# Designing a minibinder for UPF0235 protein E3J40_04600

The target is UPF0235 protein E3J40_04600 from a Dehalococcoidia bacterium, and the binder is an 85-residue miniprotein.

Target sequence: MEKEQVIVWVRVQPNASRNEVLGFKNGVLRVRIAAPPIKGKANQELIQYFSHILGIKKSTLTIAKGTTSKRKALGISGLTPDQVREQLAKLAMPKKGRPPV

Starting binder: GSPSYYWFFIFYVRKGKDKPPIGHVWVYNPKGKKYKLPGVKVREEMMTESLQKDMQKIIDKFAKEPKFDEKKAAKEIKKLLKKYQ

Predicted complex (target, then binder):
């Protein structure tokens, strides 16, 4: 049986001062990325950031759709579906003093 | 103030390279309690900003009830999805 892949829709805000998950809005995970939106730099930083915060290899992360768009489909195959769901839920919980986006 | 935002996550699972992913909807409350919306299946190509906003409106409606009724929310979301077939 082939390994399962989780696909999450994200909306990227580039040129940020730091990488940050802001939360889900309308089913889309909003993320600030500390990279310019040129020559794939924001996409590379998005992959690197999620590799770091999920603790998985970059090769298990893909941008399946929206390579040139702020709204992207991020593919995740380095964790089980339950693990992805639980980790994204933790990251998306409203932080102290920060409203949901 | 008390938390007021329910949010949702569409969990797409790809079973093979030749099969399109099918999305299942999970709703979370501010305390982290989760509800799978039974029988809801979302194809990736259906996910537009318009549909996502409408799904959130339905979830917000049921989030205002004393108990979140995931079965009724799922029925309304299924009706919404049929309009986008």
């Amino acid at each position: 049986m082939e390994k399962e892949q989780v696909i999450v829709w994200v909306r990227v805000q580039p040129n940020a001062s730091r990488n940050e998950v802001l939360g889900f809005k309308n089913g889309v995970l909003r993320v600030r990325i500390a990279a310019p939106p040129i020559k794939g730099k924001a996409n590379q930083e998005l992959i690197q950031y999620f590799s770091h915060i999920l603790g998985i290899k970059k090769s298990t992360l893909t941008i399946a759709k929206g390579t040139t768009s702020k709204r992207k489909a991020l593919g995740i195959s380095g964790l089980t579906p339950d693990q992805v769901r639980e980790q994204l839920a933790k990251l998306a919980m409203p932080k102290k003093g920060r409203p949901p986006v | 103030g008390s938390p007021s935002y329910y949010w949702f996550f569409i969990f797409y699972v790809r079973k093979g390279k030749d099969k399109p992913p099918i999305g299942h909807v999970w709703v979370y409350n501010p305390k982290g309690k989760k509800y799978k919306l039974p029988g809801v299946k979302v194809r990736e190509e259906m996910m537009t900003e318009s549909l996502q906003k409408d799904m959130q409106k339905i979830i917000d409606k049921f989030a205002k009830e004393p108990k979140f009724d995931e079965k009724k929310a799922a029925k309304e979301i299924k009706k919404l999805l049929k309009k986008y077939q």

The site includes a target strand running from Gln5 to Trp9, which pairs with the binder's first strand through backbone hydrogen bonds. The target also presents Phe24, a loop containing Asn26 and Gly27, and a helix bearing Pro81, Arg85 and Ala89.

All structures, and whether each edit helps or hurts binding, come from computation and have not been checked by experiment. Each round edits the current lead, the best design so far, and is judged against it.

## Round 1: W26Y

What happens when Trp26, in the binder's second strand, becomes a smaller tyrosine?

Result: Predicted binding is unchanged. Either ring rests against target Arg85, so tyrosine seems an adequate substitute, although binder Gln52 loses its hydrogen bond to target Arg71. The starting design remains the current lead.

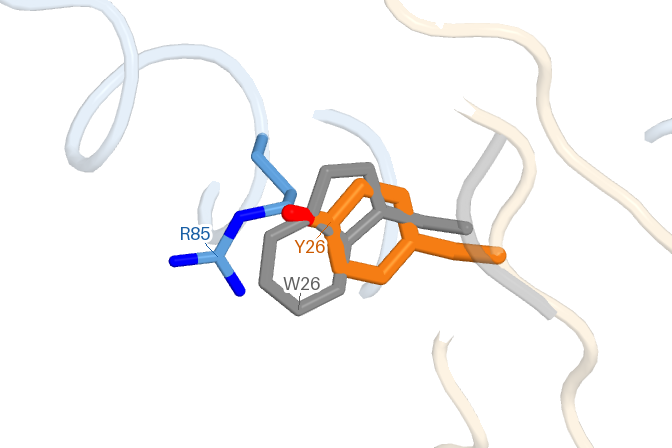
W26Y is shown with the old side chain in gray, the new one in orange and target Arg85 in blue. Here and below, any dashes link polar atoms that lie close in one sampled model; the text counts only contacts that most of the models share.

## Round 2: F8H+F11D+Q56L

How does the binder fare with histidine and aspartate replacing two first-strand phenylalanines, and leucine replacing Gln56 in its first helix?

Result: Predicted binding is far weaker, and the edits are dropped. Previously, Phe8 lay against target Asn26 and Gly27, Phe11 met target Val6, Pro81 and Arg85, and Gln56 hydrogen-bonded to the target's Asn26 backbone. The variant cannot be placed reliably. Burying a charged aspartate may be costly, but no single edit can be blamed.

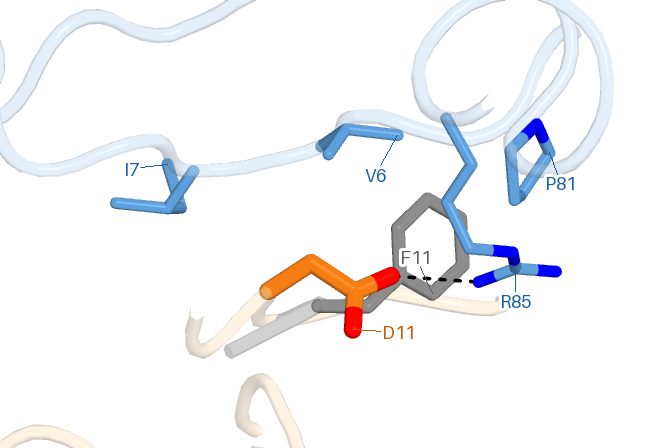
F11D is shown with target Val6, Ile7, Pro81 and Arg85.

## Round 3: Q52T

Does a short, branched threonine suit the binder's first helix in place of Gln52?

Result: The edit is predicted to stabilize the complex and is carried forward. Glutamine touched target Asn26 and hydrogen-bonded to target Arg71. Threonine keeps the Asn26 contact and bonds to that residue's backbone instead, plausibly anchoring the helix with a less flexible side chain. Binder Tyr12 also gains contact with target Trp9.

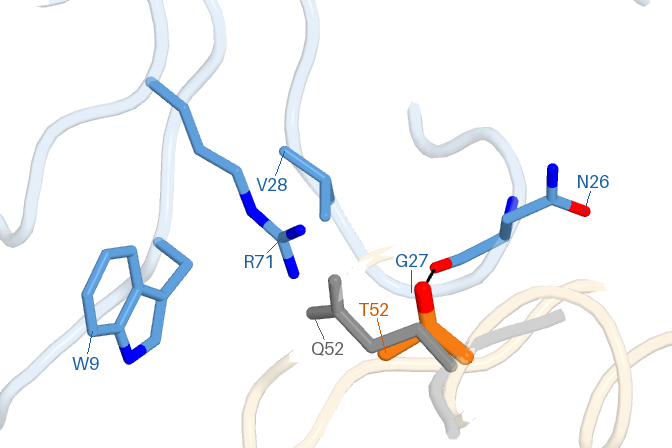
Q52T appears with target Trp9, Asn26 and Arg71.

## Round 4: F9Q

What follows when aromatic Phe9, in the binder's first strand, becomes polar glutamine?

Result: Predicted binding is improved, and F9Q joins the current lead. Phenylalanine lay against target Phe24 and Arg85. Glutamine still reaches Phe24 and hydrogen-bonds to the Arg85 backbone. That bond probably repays the loss of the ring: a polar group can suit an oily neighborhood if it finds a partner.

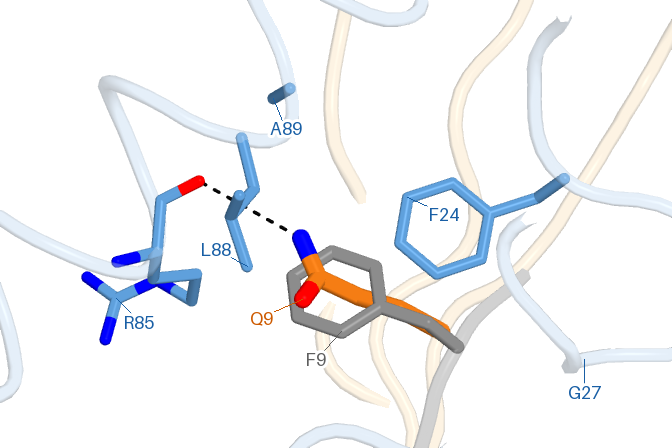
F9Q is drawn with target Phe24, Arg85, Leu88 and Ala89.

## Round 5: Y5S

Does it matter if the binder's loop residue Tyr5 shrinks to serine?

Result: The calculation has no clear preference, so Tyr5 stays. Its ring leans on target Pro99 and Pro100, whereas serine finds no lasting partner. These prolines lie near the target's chain end, where mobility may make contact worth little.

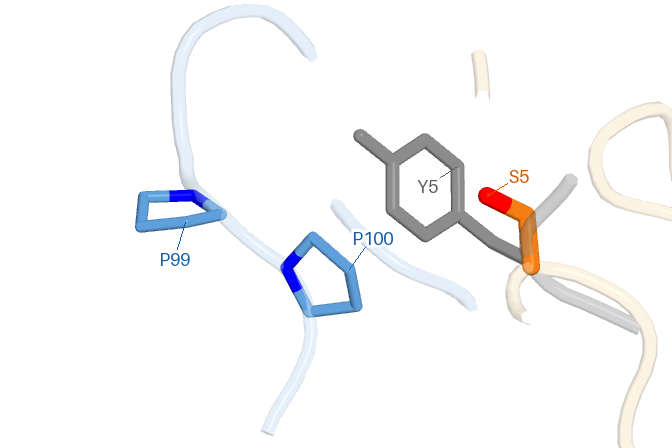
Y5S is shown with target Pro99 and Pro100.

## Round 6: M47R

What does a positively charged arginine do in place of Met47, in a binder loop?

Result: Predicted binding is about the same, and the edit is not kept. Arginine preserves the contact with target Trp9, presumably through its long hydrocarbon stem, but a backbone hydrogen bond to target Arg71 disappears. Perhaps in compensation, binder Glu49 forms a salt bridge with Arg71, and binder Pro21 meets target Ile7.

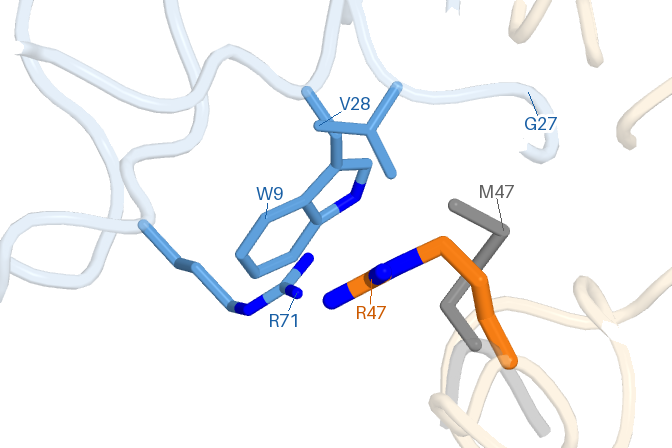
M47R appears with target Trp9 and Arg71.

## Round 7: V13Q

How does glutamine fare in place of Val13 in the binder's first strand?

Result: The edit is predicted to destabilize the complex and is discarded. Valine touches target Glu4 and Pro81, while glutamine keeps only Pro81, though binder Glu44 gains contact with target Lys65. Valine's branched shape favors strands, so both packing and backbone preference may contribute.

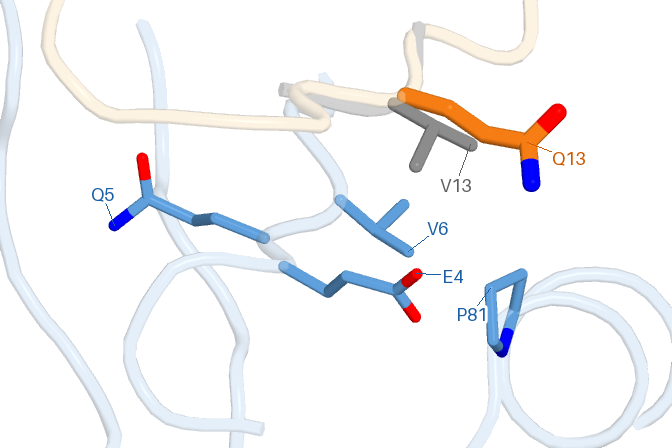
V13Q is drawn with target Glu4, Gln5, Val6 and Pro81.

## Round 8: Y5L

What if the binder's Tyr5 becomes hydrophobic leucine?

Result: Predicted binding is unchanged, and so is the current lead. Like serine, leucine makes no persistent contact with target Pro99 or Pro100, again suggesting that they contribute little. Elsewhere, binder Glu44 comes against target Lys65.

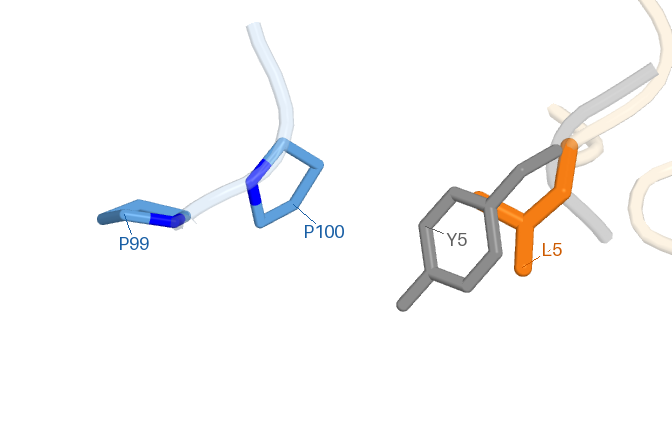
Y5L is shown with target Pro99 and Pro100.

## Round 9: R14F

What is the effect of exchanging Arg14, in the binder's first strand, for phenylalanine?

Result: The calculation strongly disfavors it, so Arg14 stays. Both residues pair with target Gln5 backbone to backbone, but only arginine adds a side-chain hydrogen bond. Phenylalanine has no donor on its ring, which likely makes it a poor match for this polar spot.

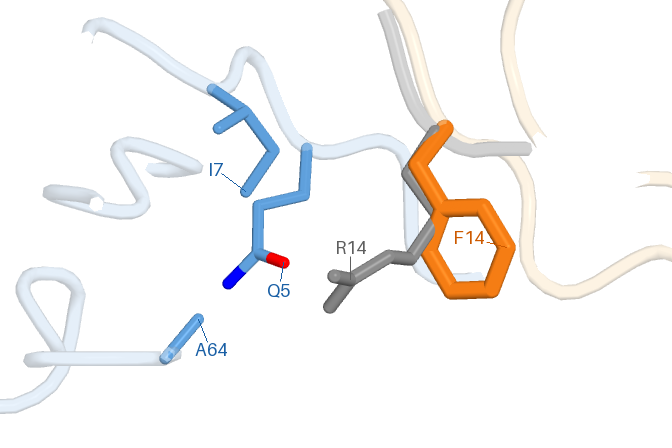
R14F appears with target Gln5, Ile7 and Ala64.

## Round 10: Q56L

How does leucine at the binder's helical position 56 behave on its own?

Result: Predicted binding is reduced, and Gln56 is retained. Either residue only grazes target Asn26, so the local contacts do not explain this. Farther away, binder Met47 loses its hold on target Trp9 and Arg71, and binder Phe11 shifts from target Pro81 toward Val8 and Leu88. The cost may be indirect.

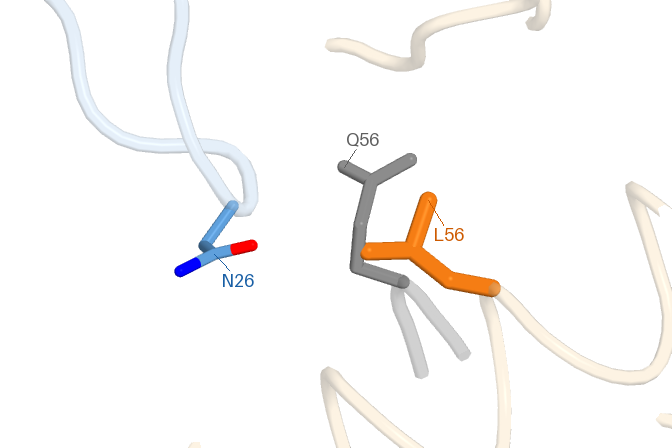
Q56L is drawn with target Asn26.

## Round 11: F8M

What happens when flexible methionine replaces Phe8 in the binder's first strand?

Result: The edit is neither favored nor disfavored by the calculation, and Phe8 stays. Methionine covers target Asn26 and Gly27 as the ring did, suggesting that aromaticity is dispensable. Binder Gln9, Ile10 and Pro21 pick up contacts with target Arg85, Gly27 and Ile7, respectively, while binder Met47 loses its bond to target Arg71.

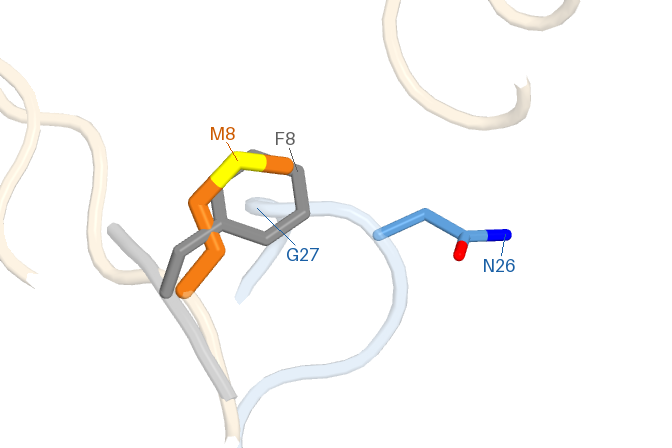
F8M is shown with target Asn26 and Gly27.

## Round 12: F11V

What comes of trimming the binder's first-strand Phe11 to valine?

Result: Predicted binding is stronger, and this becomes the current lead. Phenylalanine touched target Val6, Pro81, Val84 and Arg85, whereas valine touches only Arg85. However, binder Gln9 now settles against Arg85, and binder Pro21 against target Ile7. A compact, nonpolar, strand-favoring residue may let its neighbors fit better.

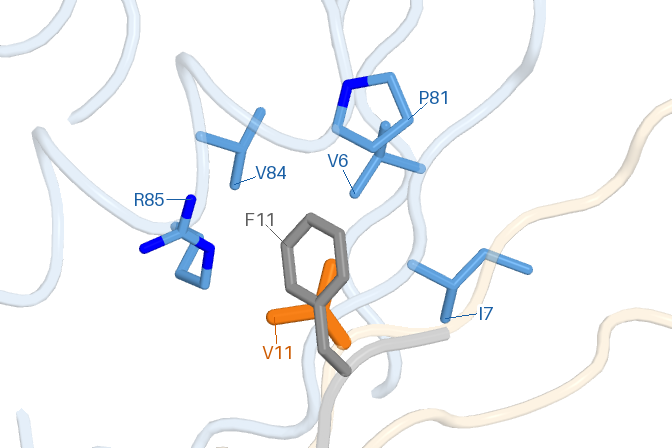
F11V appears with target Val6, Pro81, Val84 and Arg85.

## Round 13: Y5K

Does a positive charge, lysine in place of the binder's Tyr5, make a difference?

Result: Predicted binding holds level, and the edit is set aside. Tyrosine's contact with target Pro100 goes, and lysine forms nothing stable in its place. Small, hydrophobic and charged replacements have all behaved alike here.

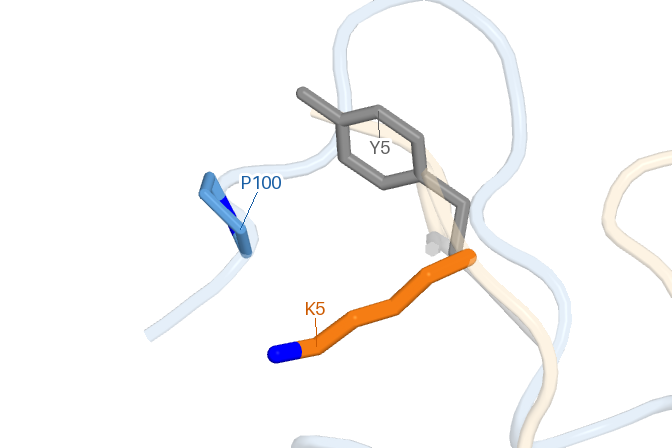
Y5K is drawn with target Pro100.

## Round 14: F8Y

What does adding a hydroxyl to the binder's Phe8 do?

Result: Tyrosine is predicted to destabilize the complex and is not adopted. The binder takes a different pose, with residue 8 leaving target Asn26 and Gly27 for Phe24, Arg85, Leu88 and Ala89. Since methionine is tolerated, the original niche may prefer a nonpolar tip or lack room for the hydroxyl.

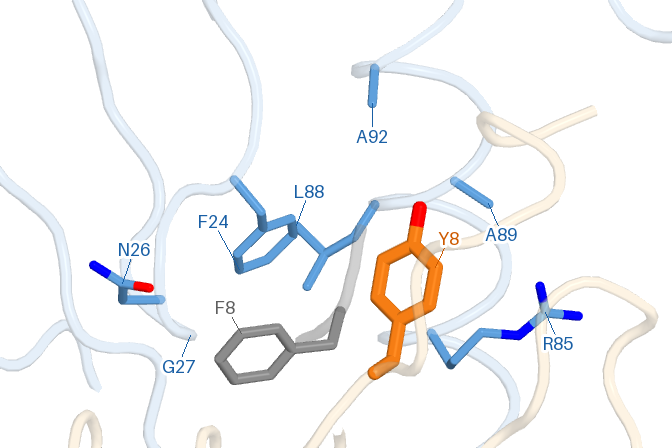
F8Y is shown with target Phe24, Asn26, Gly27, Arg85, Leu88 and Ala89.

## Round 15: I10V+P21Y+M47R

How does the binder respond to valine at strand position 10, together with tyrosine and arginine at loop positions 21 and 47?

Result: The combination is favored by the calculation, and all three edits are carried forward. Pro21 reached only target Ile7, but Tyr21 lies along Gln5, Val6 and Ile7. Val10, like isoleucine, merely brushes the target, and Arg47 keeps the contact with target Trp9. Binder Val11, Arg14 and Glu44 gain packing against target Val8, Gln5 and Ile7, respectively. Tyr21 is a plausible contributor, since M47R alone was neutral earlier, but this round cannot apportion credit.

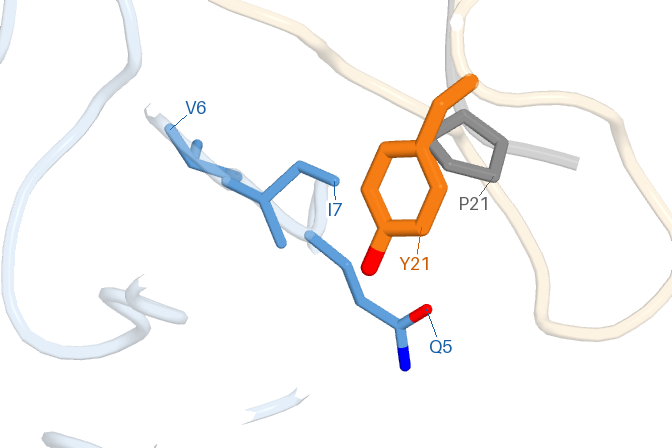
P21Y appears with target Gln5, Val6 and Ile7.

## Round 16: F8W+K15Y+G16Y

What if the binder's Phe8 becomes tryptophan while its loop residues Lys15 and Gly16 both become tyrosine?

Result: Predicted binding is greatly reduced, and the current lead stands. Phe8 covered target Asn26 and Gly27, Lys15 met target Glu4, and Gly16 skimmed target Glu2 and Gln5. No trustworthy arrangement emerges for the variant. Crowding or lost glycine flexibility could be responsible, but the causes cannot be separated.

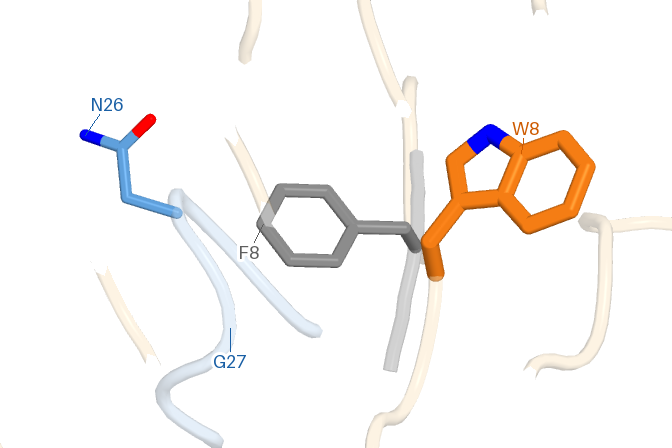
F8W is drawn with target Asn26 and Gly27.

## Round 17: Y12F+R14H+T52S

How do phenylalanine and histidine at the binder's strand positions 12 and 14 fare alongside serine at helical position 52?

Result: Together they are predicted to destabilize the complex severely, and none is kept. Strand pairing survives, but Phe12 loses packing against target Ile7, His14 loses the side-chain bond and packing with target Gln5, and Ser52 lacks the bond to target Asn26. Binder Lys15 and Tyr21 also lose packing, although Tyr21 gains a hydrogen bond to Gln5, and binder Arg47 nears the like-charged target Arg71. The loss at position 14 echoes round 9 without being isolated here.

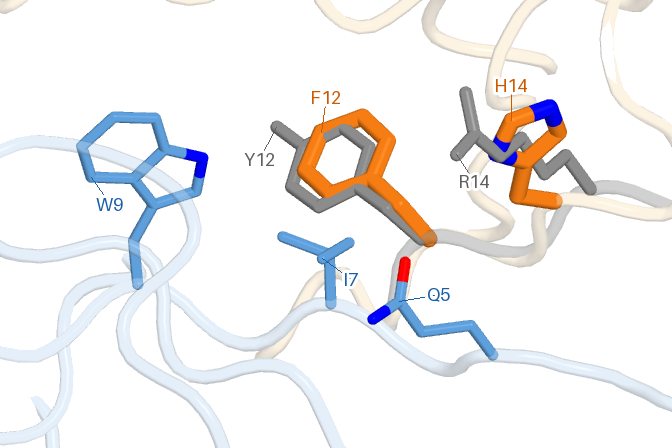
Y12F+R14H is shown with target Gln5, Ile7 and Trp9.

## Round 18: Y21M

What happens when methionine replaces the binder's loop residue Tyr21?

Result: Predicted binding is much weaker, so Tyr21 stays. Methionine retains target Ile7 but loses Gln5 and Val6, and binder Glu44 loses its contacts with target Ile7 and Trp9, including a hydrogen bond. This single edit suggests that tyrosine's broad ring both covers the target strand and supports neighboring interactions.

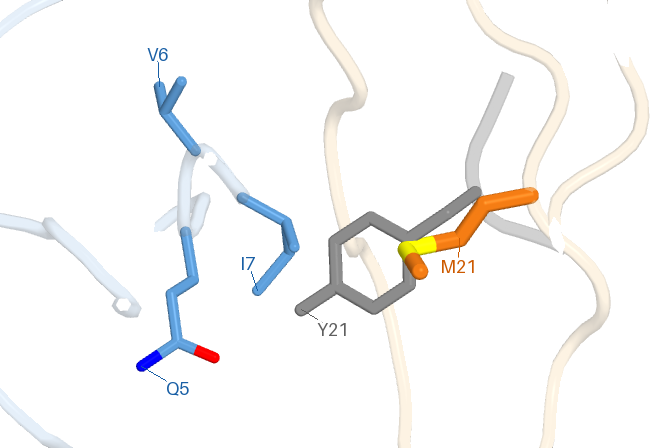
Y21M appears with target Gln5, Val6 and Ile7.

## The resulting design: F9Q+I10V+F11V+P21Y+M47R+Q52T

The best design overall comes from round 15. Its predicted binding is far stronger than the starting binder's, and its interface is modelled with confidence.

Final binder: GSPSYYWFQVVYVRKGKDKPYIGHVWVYNPKGKKYKLPGVKVREEMRTESLTKDMQKIIDKFAKEPKFDEKKAAKEIKKLLKKYQ

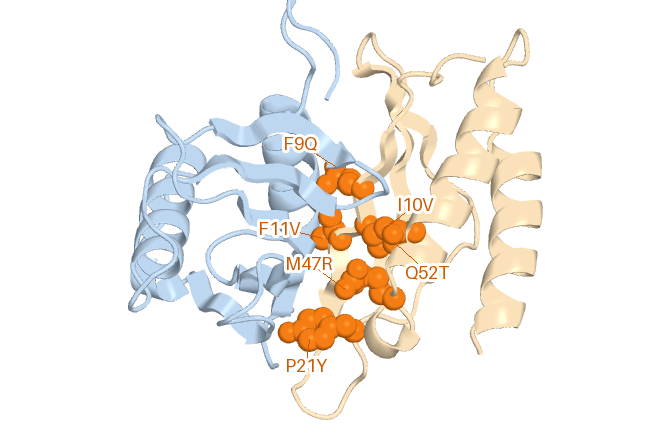
The whole complex shows the target in pale blue and the binder in pale orange, with side chains that differ from the start as orange spheres.

## What this target wants from a binder

The predictions favor a binder strand paired with the target's, through binder Tyr12 and Arg14 opposite target Ile7 and Gln5. Side chains matter even when that pairing holds. Position 14 does best with a long hydrogen-bond donor, position 13 with branched, nonpolar valine, and loop position 21 with a broad aromatic ring along the target strand.

Facing the target helix, the calculation prefers compact valine at binder position 11 and glutamine at position 9, bonded to the target's Arg85 backbone. At the target's Asn26 loop, it favors a hydrogen-bonding threonine at binder position 52, glutamine over leucine at 56, and phenylalanine or methionine at 8. Binder Trp7 covers target Phe24, Ala89 and Ala92, though its importance is untested. Binder positions 5, 26 and 47 tolerate the replacements tried.

The predictions argue against tyrosine at binder position 8, glutamine at 13, phenylalanine at 14 and methionine at 21. They also disfavor the combinations that bring aspartate to position 11, histidine to 14, or large rings to 8, 15 and 16, although those edits are judged only as groups.